Nanobody substitutions against a nucleotidyltransferase

The target is a nucleotidyltransferase, or possibly one domain of it. The binding site spans strands and loops, mixing hydrophobic side chains with polar and charged ones. The structures and binding effects described here may be plausible, but all are computed and none is measured.

Target sequence: MNWVVTGSLGFALQGVPVEPHDIDIQTDKEGAYEIERLFSEFVIKKVTFSSTEKIRSHFGALMIDGIKVEIMGDIQKKVNDEWEPPVDINRYKRFVQIEGMKIPVLDLEL

Starting nanobody: QVQLQESGGGLVQAGGSLRLSCAASGGTVYIFYMAWFRQAPGKAREFAAGIASPFSDTDYEDSVKGRFTISRDNAKNTMYLQMNSLKPEDTAVYYCAAIVEGTITRADLMKKVDYWGKGTQVTVSS

Numbering is sequential along each chain, without an antibody scheme. Every variant is made from, and compared with, the best design so far. Substituted residues belong to the binder, and the partners they touch belong to the target.

Problem. In CDR1, Thr28 grazes Ile44, while Tyr30 lies against Ile44, Phe59, Ala61, Lys68 and Glu70, hydrogen-bonding to Glu70 and the Ile44 backbone. In CDR3, Gly102 makes backbone hydrogen bonds with Ser50 and Ser51. What follows from threonine 28 to isoleucine, tyrosine 30 to serine and glycine 102 to leucine together?

Solution. The variant ranks far worse, and no reliable complex emerges. Losing the ring or crowding the glycine's position could be responsible, but the effects cannot be separated.

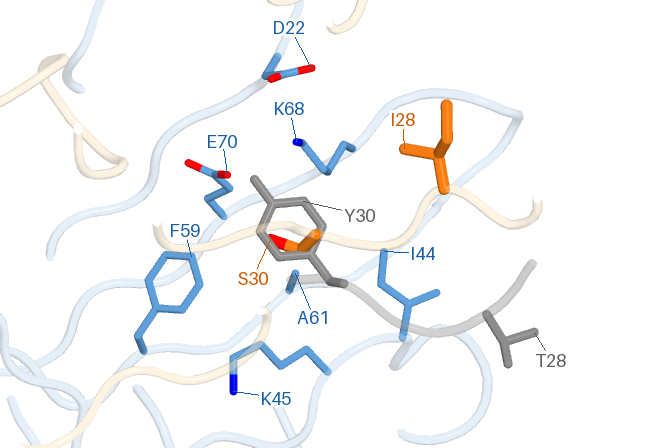
Tyrosine 30 to serine and threonine 28 to isoleucine near target Ile44, Phe59 and Glu70, with old side chains gray, new ones orange and target residues blue. Each close-up shows one of several predicted models, with close polar atoms joined by dashes; a bond that most other predictions lack is treated as absent in the text.

Problem. Val29 in CDR1 only brushes Ile44. What does valine 29 to proline do?

Solution. Predicted binding is essentially unchanged. Proline is just as peripheral, and the loop apparently tolerates its rigidity. Valine stays.

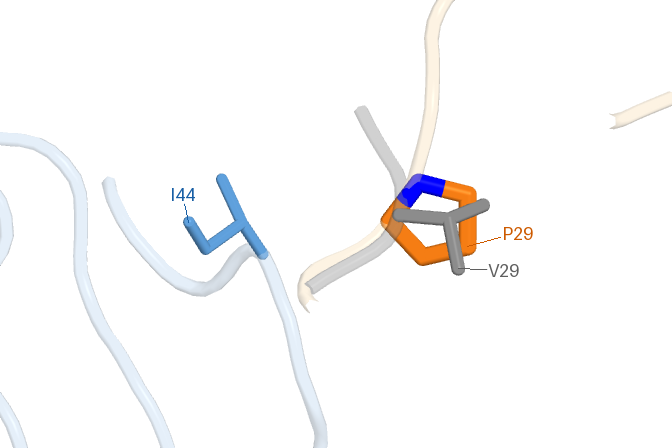
Valine 29 to proline beside target Ile44.

Problem. Tyr30 reaches from Ile44 and Phe59 to Lys68 and Glu70. How does tyrosine 30 to aspartate fare?

Solution. It ranks about the same, so tyrosine remains. Aspartate still touches Ile44 and Ala61 and forms a salt bridge with Lys68. That may offset losing Phe59 and the hydrogen bonds, and placing a negative charge near Glu70.

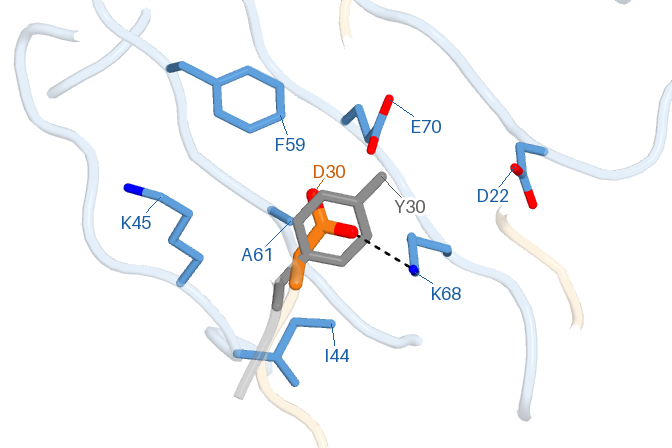
Tyrosine 30 to aspartate near target Ile44, Lys68 and Glu70.

Problem. Phe32 in CDR1 rests against Ser50, Ser51, Thr52 and Phe59. What is the effect of phenylalanine 32 to tyrosine?

Solution. Predicted affinity increases, making this the best design so far. Tyrosine keeps only Ser50 and Phe59 as partners. A hydroxyl may suit the serine-rich surroundings, though the contacts themselves do not explain the gain.

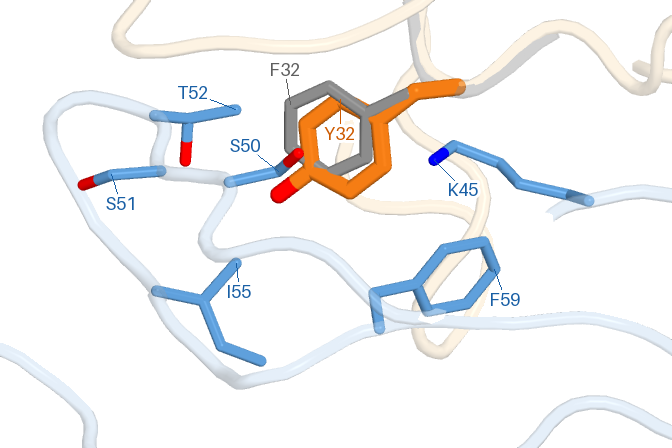
Phenylalanine 32 to tyrosine near target Ser50, Ser51 and Phe59.

Problem. Glu101 in CDR3 forms a salt bridge with Lys45 and touches Thr48. What happens with glutamate 101 to aspartate?

Solution. The ranking holds about level, and glutamate stays. Aspartate preserves the salt bridge and hydrogen-bonds to Thr48, suggesting that either acid can reach these partners.

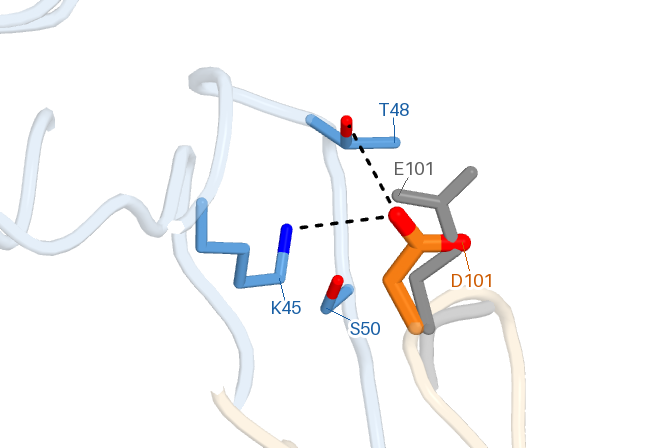
Glutamate 101 to aspartate near target Lys45 and Thr48.

Problem. Ser53 in CDR2 sits against Phe59. How does serine 53 to tyrosine compare?

Solution. Predicted affinity stays about the same. Tyrosine touches both Phe59 and Glu70, and binder Pro54 gains packing, but binder Tyr33 leaves Thr52. These changes may cancel. Serine is retained.

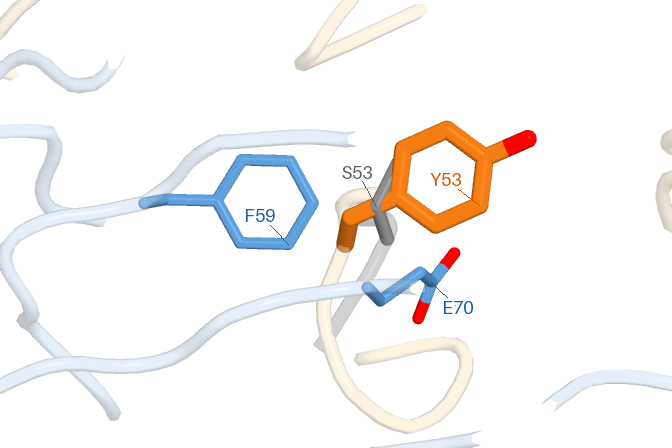
Serine 53 to tyrosine beside target Phe59 and Glu70.

Problem. Tyr30 hydrogen-bonds to Glu70 amid broad packing. In CDR3, Val100 skims Lys45 and Thr105 lies against Glu53. What comes of combining tyrosine 30 to isoleucine, valine 100 to leucine and threonine 105 to serine?

Solution. This variant scores below the best design so far. Ile30 touches only Ile44, Lys45 and Ala61, and Ser105 hardly reaches Glu53. Leu100 gains a backbone hydrogen bond to Lys45. The thinner packing may outweigh that bond, although no single substitution can be blamed.

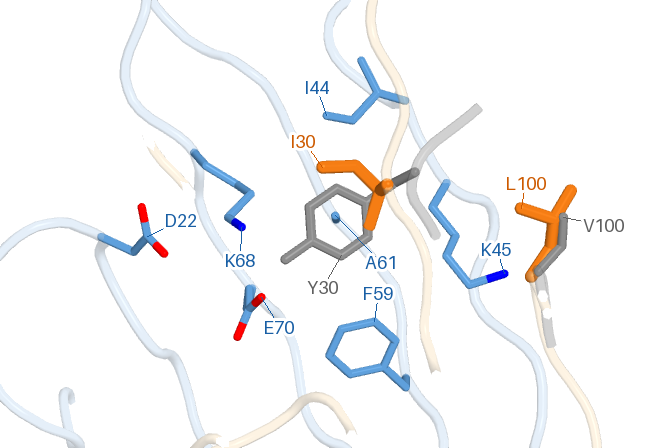
Tyrosine 30 to isoleucine and valine 100 to leucine near target Ile44, Lys45 and Phe59.

Problem. Ile104 in CDR3 pairs its backbone with that of Ser51. What does isoleucine 104 to leucine bring?

Solution. It ranks better and is carried forward. The backbone bond persists. Elsewhere, binder Tyr32 gains a hydrogen bond to the Ser50 backbone and packing on Ser51, binder Arg72 forms a salt bridge with Glu70, and binder Asp57 loses its bond to Thr52. Leucine, which branches farther from the backbone, may let the interface settle differently.

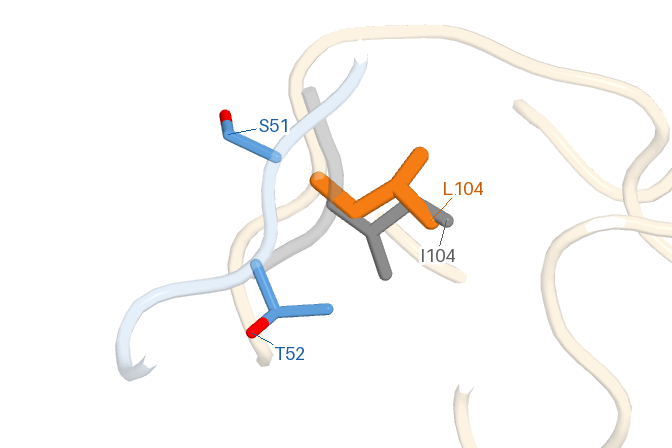
Isoleucine 104 to leucine near target Ser51 and Thr52.

Problem. Phe55 in CDR2 covers Thr6, Met72 and Ile75. What results from phenylalanine 55 to alanine?

Solution. By the model, the variant is far less likely to bind, and it has no dependable placement on the target. A methyl group is probably too small to cover this largely hydrophobic patch.

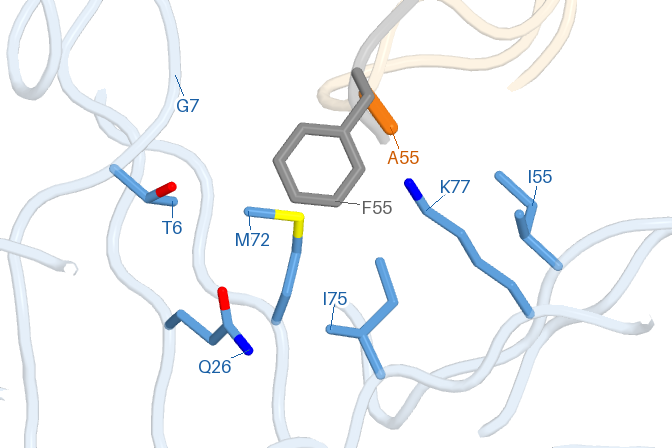
Phenylalanine 55 to alanine, laid onto the earlier design's pose, near target Thr6, Met72 and Ile75.

Problem. Pro54 in CDR2 nestles against Phe59 and Met72. How does proline 54 to isoleucine rank?

Solution. It ranks worse. Isoleucine touches Ile55, Met72 and Ile75 but leaves Phe59, and binder Tyr32 loses its bond to Ser50. Proline's compact, rigid ring may position the loop better.

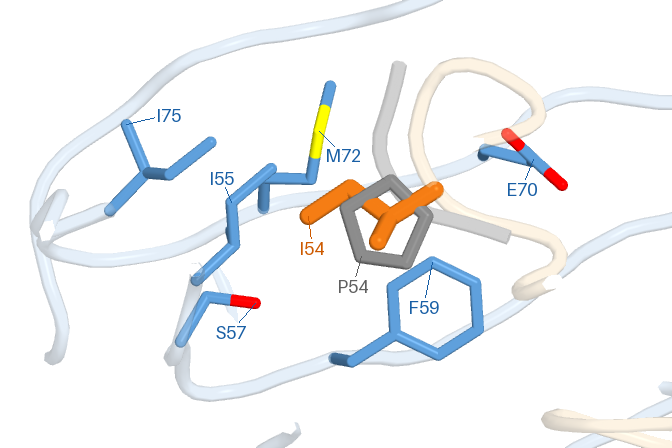
Proline 54 to isoleucine among target Ile55, Phe59, Met72 and Ile75.

Problem. Tyr32 now hydrogen-bonds to the Ser50 backbone and lies against Ser50, Ser51 and Phe59. What about tyrosine 32 to asparagine?

Solution. Predicted binding is greatly reduced, with no trustworthy arrangement of the complex. Asparagine can form hydrogen bonds but probably lacks the ring's reach and packing surface.

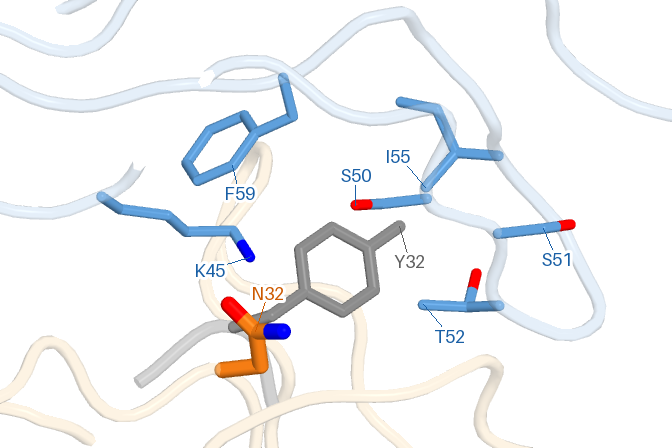
Tyrosine 32 to asparagine near target Ser50, Ser51 and Phe59.

Problem. Asp57 in CDR2 forms a salt bridge with Lys54 and touches Ile55. What is the effect of aspartate 57 to serine?

Solution. The variant scores about level, so aspartate stays. Serine keeps the Ile55 contact, while binder Asp59 takes over the salt bridge with Lys54, which may compensate for the missing charge.

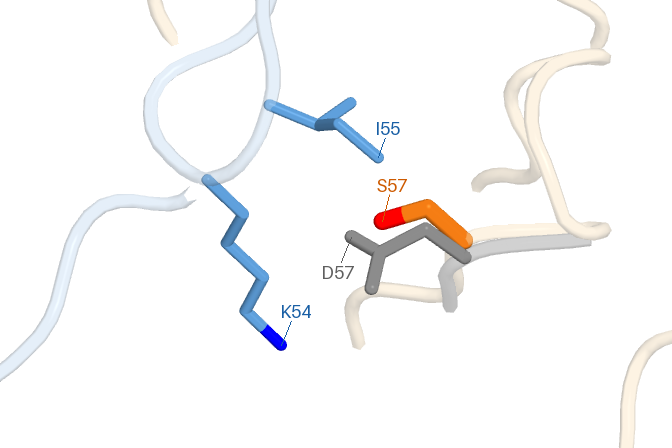
Aspartate 57 to serine beside target Lys54 and Ile55.

Problem. Tyr32 spans Ser50, Ser51 and Phe59. How does tyrosine 32 to arginine fare?

Solution. Predicted affinity decreases sharply, and the binder cannot be placed with confidence. Arginine has length, but a flexible, charged chain probably fits poorly against Phe59.

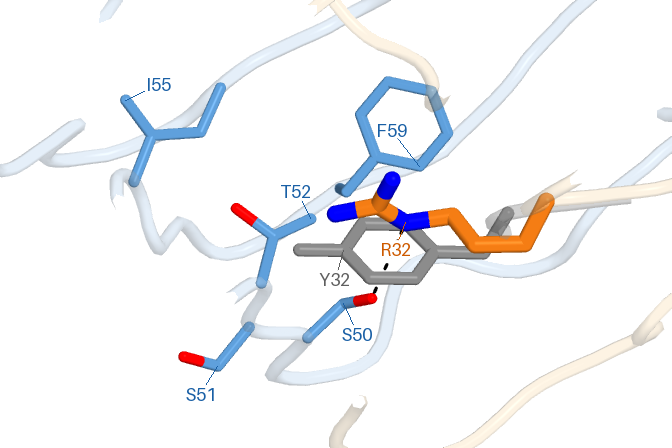
Tyrosine 32 to arginine near target Ser50, Ser51 and Phe59.

Problem. Asp57 engages Lys54 and Ile55. What follows from aspartate 57 to glycine?

Solution. The variant ranks worse. Glycine makes no lasting contact, and no replacement salt bridge to Lys54 appears. Since serine is tolerated, lost Ile55 packing or a looser loop may matter more than the charge at this position.

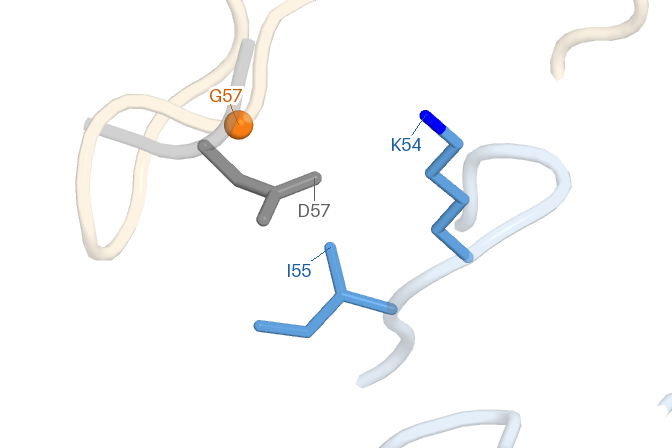
Aspartate 57 to glycine beside target Lys54 and Ile55.

Problem. Tyr30 lies across Ile44, Lys45, Phe59, Ala61 and Lys68 and hydrogen-bonds to Glu70. What does tyrosine 30 to leucine do?

Solution. Predicted binding is reduced. Leucine keeps most of the packing and bonds to the Ile44 backbone, but loses Glu70. Given that aspartate is tolerated in an earlier design, this position seems to benefit from a polar group that reaches Glu70 or Lys68.

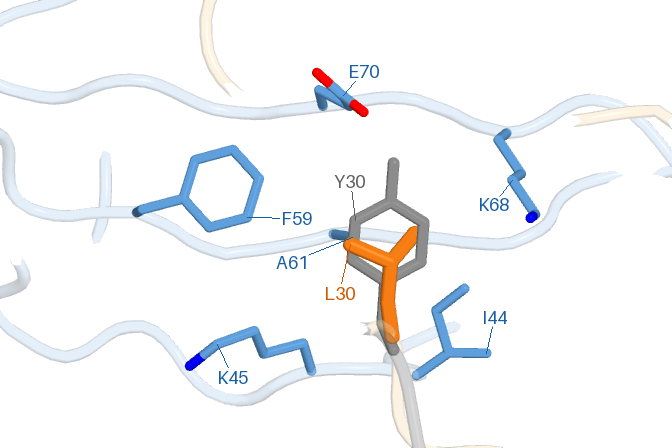
Tyrosine 30 to leucine near target Ile44, Phe59, Lys68 and Glu70.

Problem. Tyr32 combines a bond to Ser50 with packing on Ser51 and Phe59. How does tyrosine 32 to threonine compare?

Solution. It scores far below the best design so far. Threonine touches Lys45 and Phe59 but neither serine, and binder Tyr33 and Arg72 lose contacts too. It seems too short to bridge Phe59 and the serines, despite its hydroxyl.

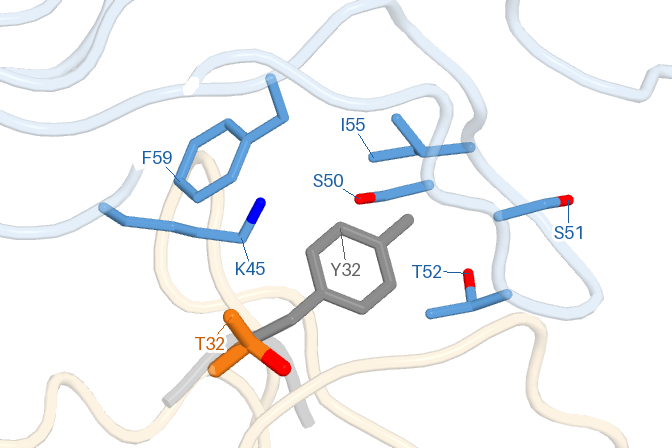
Tyrosine 32 to threonine near target Lys45, Ser50 and Phe59.

Problem. In CDR3, Glu101 engages Lys45 and Thr48, Thr105 touches Glu53, and the Arg106 backbone hydrogen-bonds to Glu53. What comes of glutamate 101 to proline, threonine 105 to arginine and arginine 106 to glycine together?

Solution. The variant is much less likely to bind, by the model, which finds no convincing complex. Proline cannot form the salt bridge, and both proline and glycine could reshape the loop, but the individual contributions are unknown.

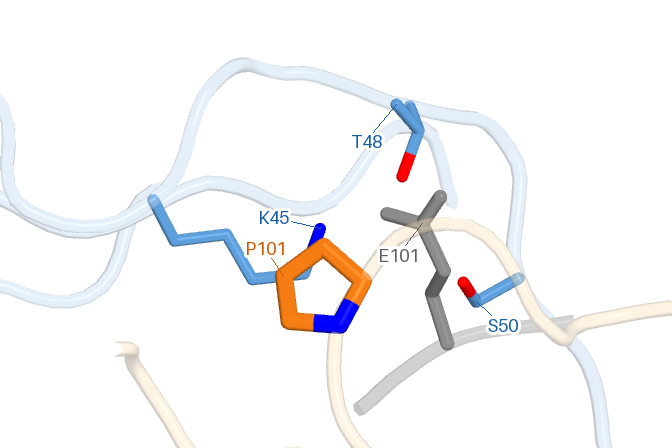
Glutamate 101 to proline, laid onto the earlier design's pose, near target Lys45, Thr48 and Ser50.

Problem. The Tyr32 ring meets Ser50, Ser51 and Phe59. What happens with tyrosine 32 to histidine?

Solution. It ranks far worse. Histidine touches only Ser50, without the hydrogen bond. Aromaticity alone seems insufficient, as this smaller, more polar ring misses Phe59.

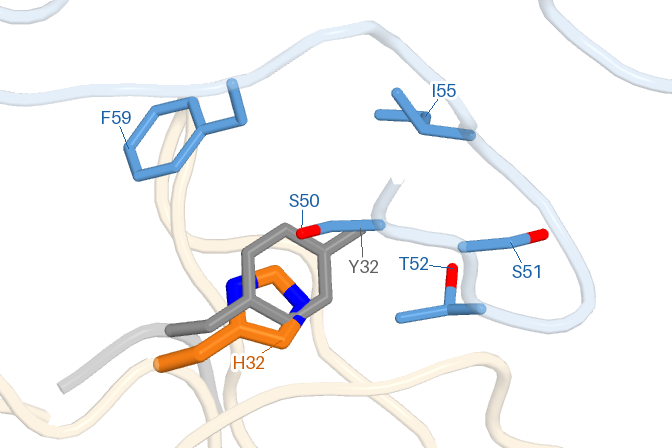
Tyrosine 32 to histidine near target Ser50, Ser51 and Phe59.

Problem. Phe55 covers Thr6, Met72 and Ile75, Val100 grazes Lys45, and Glu101 engages Lys45 and Thr48. What results from combining phenylalanine 55 to leucine, valine 100 to leucine and glutamate 101 to aspartate?

Solution. Predicted binding is improved, and all these substitutions are kept. Leu55 still covers Met72 and Ile75, while Leu100 has no persistent partner. Asp101 retains the salt bridge and hydrogen-bonds to Thr48 and Ser50. Binder Leu104 adds Thr52 packing and a backbone bond with Glu53, though binder Gly102 loses its bond to Ser50. A better-seated CDR3 may explain the gain, but no substitution earns individual credit, and Asp101 alone makes little difference in an earlier design.

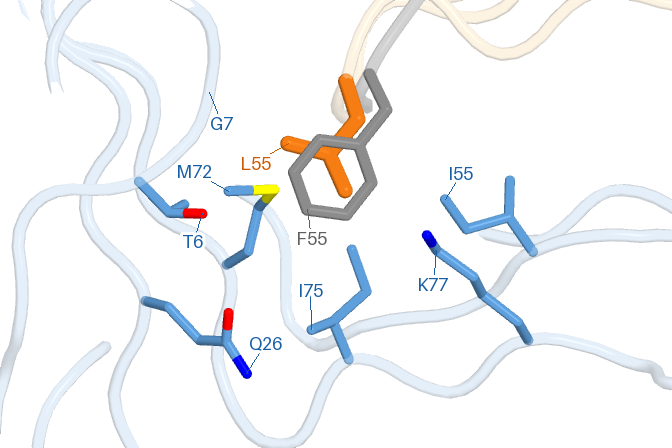
Phenylalanine 55 to leucine near target Thr6, Met72 and Ile75.

This last variant is the best overall. It carries Tyr32, Leu55, Leu100, Asp101 and Leu104, ranks far better than the start, and has a confidently predicted interface.

Final nanobody: QVQLQESGGGLVQAGGSLRLSCAASGGTVYIYYMAWFRQAPGKAREFAAGIASPLSDTDYEDSVKGRFTISRDNAKNTMYLQMNSLKPEDTAVYYCAAILDGTLTRADLMKKVDYWGKGTQVTVSS

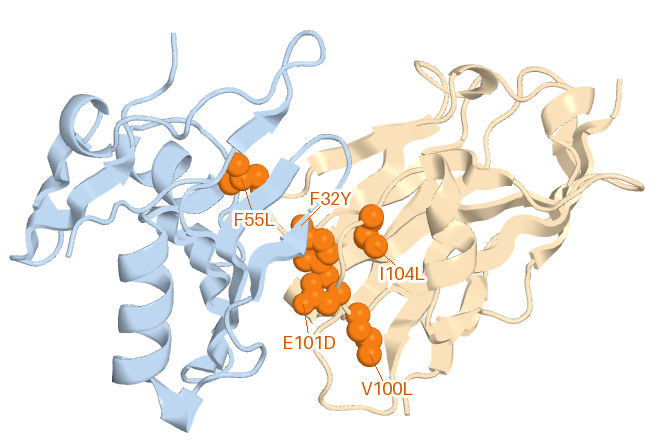
The whole final complex, with the target pale blue, the binder pale orange and side chains that differ from the start as orange spheres.

Against this target, the predictions favor a large aromatic ring at binder position 32, preferably tyrosine, between target Phe59 and Ser50. Binder position 30 suits a side chain that packs near Ile44 and offers a polar group to Glu70 or Lys68. In CDR2, they favor proline at 54, a sizeable hydrophobic residue at 55 over target Met72 and Ile75, and aspartate or serine at 57 against target Ile55. In CDR3, they favor an acid at 101 facing target Lys45, with Gly102 and Leu104 pairing their backbones along target Ser51 to Glu53.

The predictions argue against small, charged or histidine side chains at binder position 32, leucine at 30, isoleucine at 54, alanine at 55 and glycine at 57. Combinations that put leucine at 102 or proline at 101 also fare badly, though neither substitution is tested alone.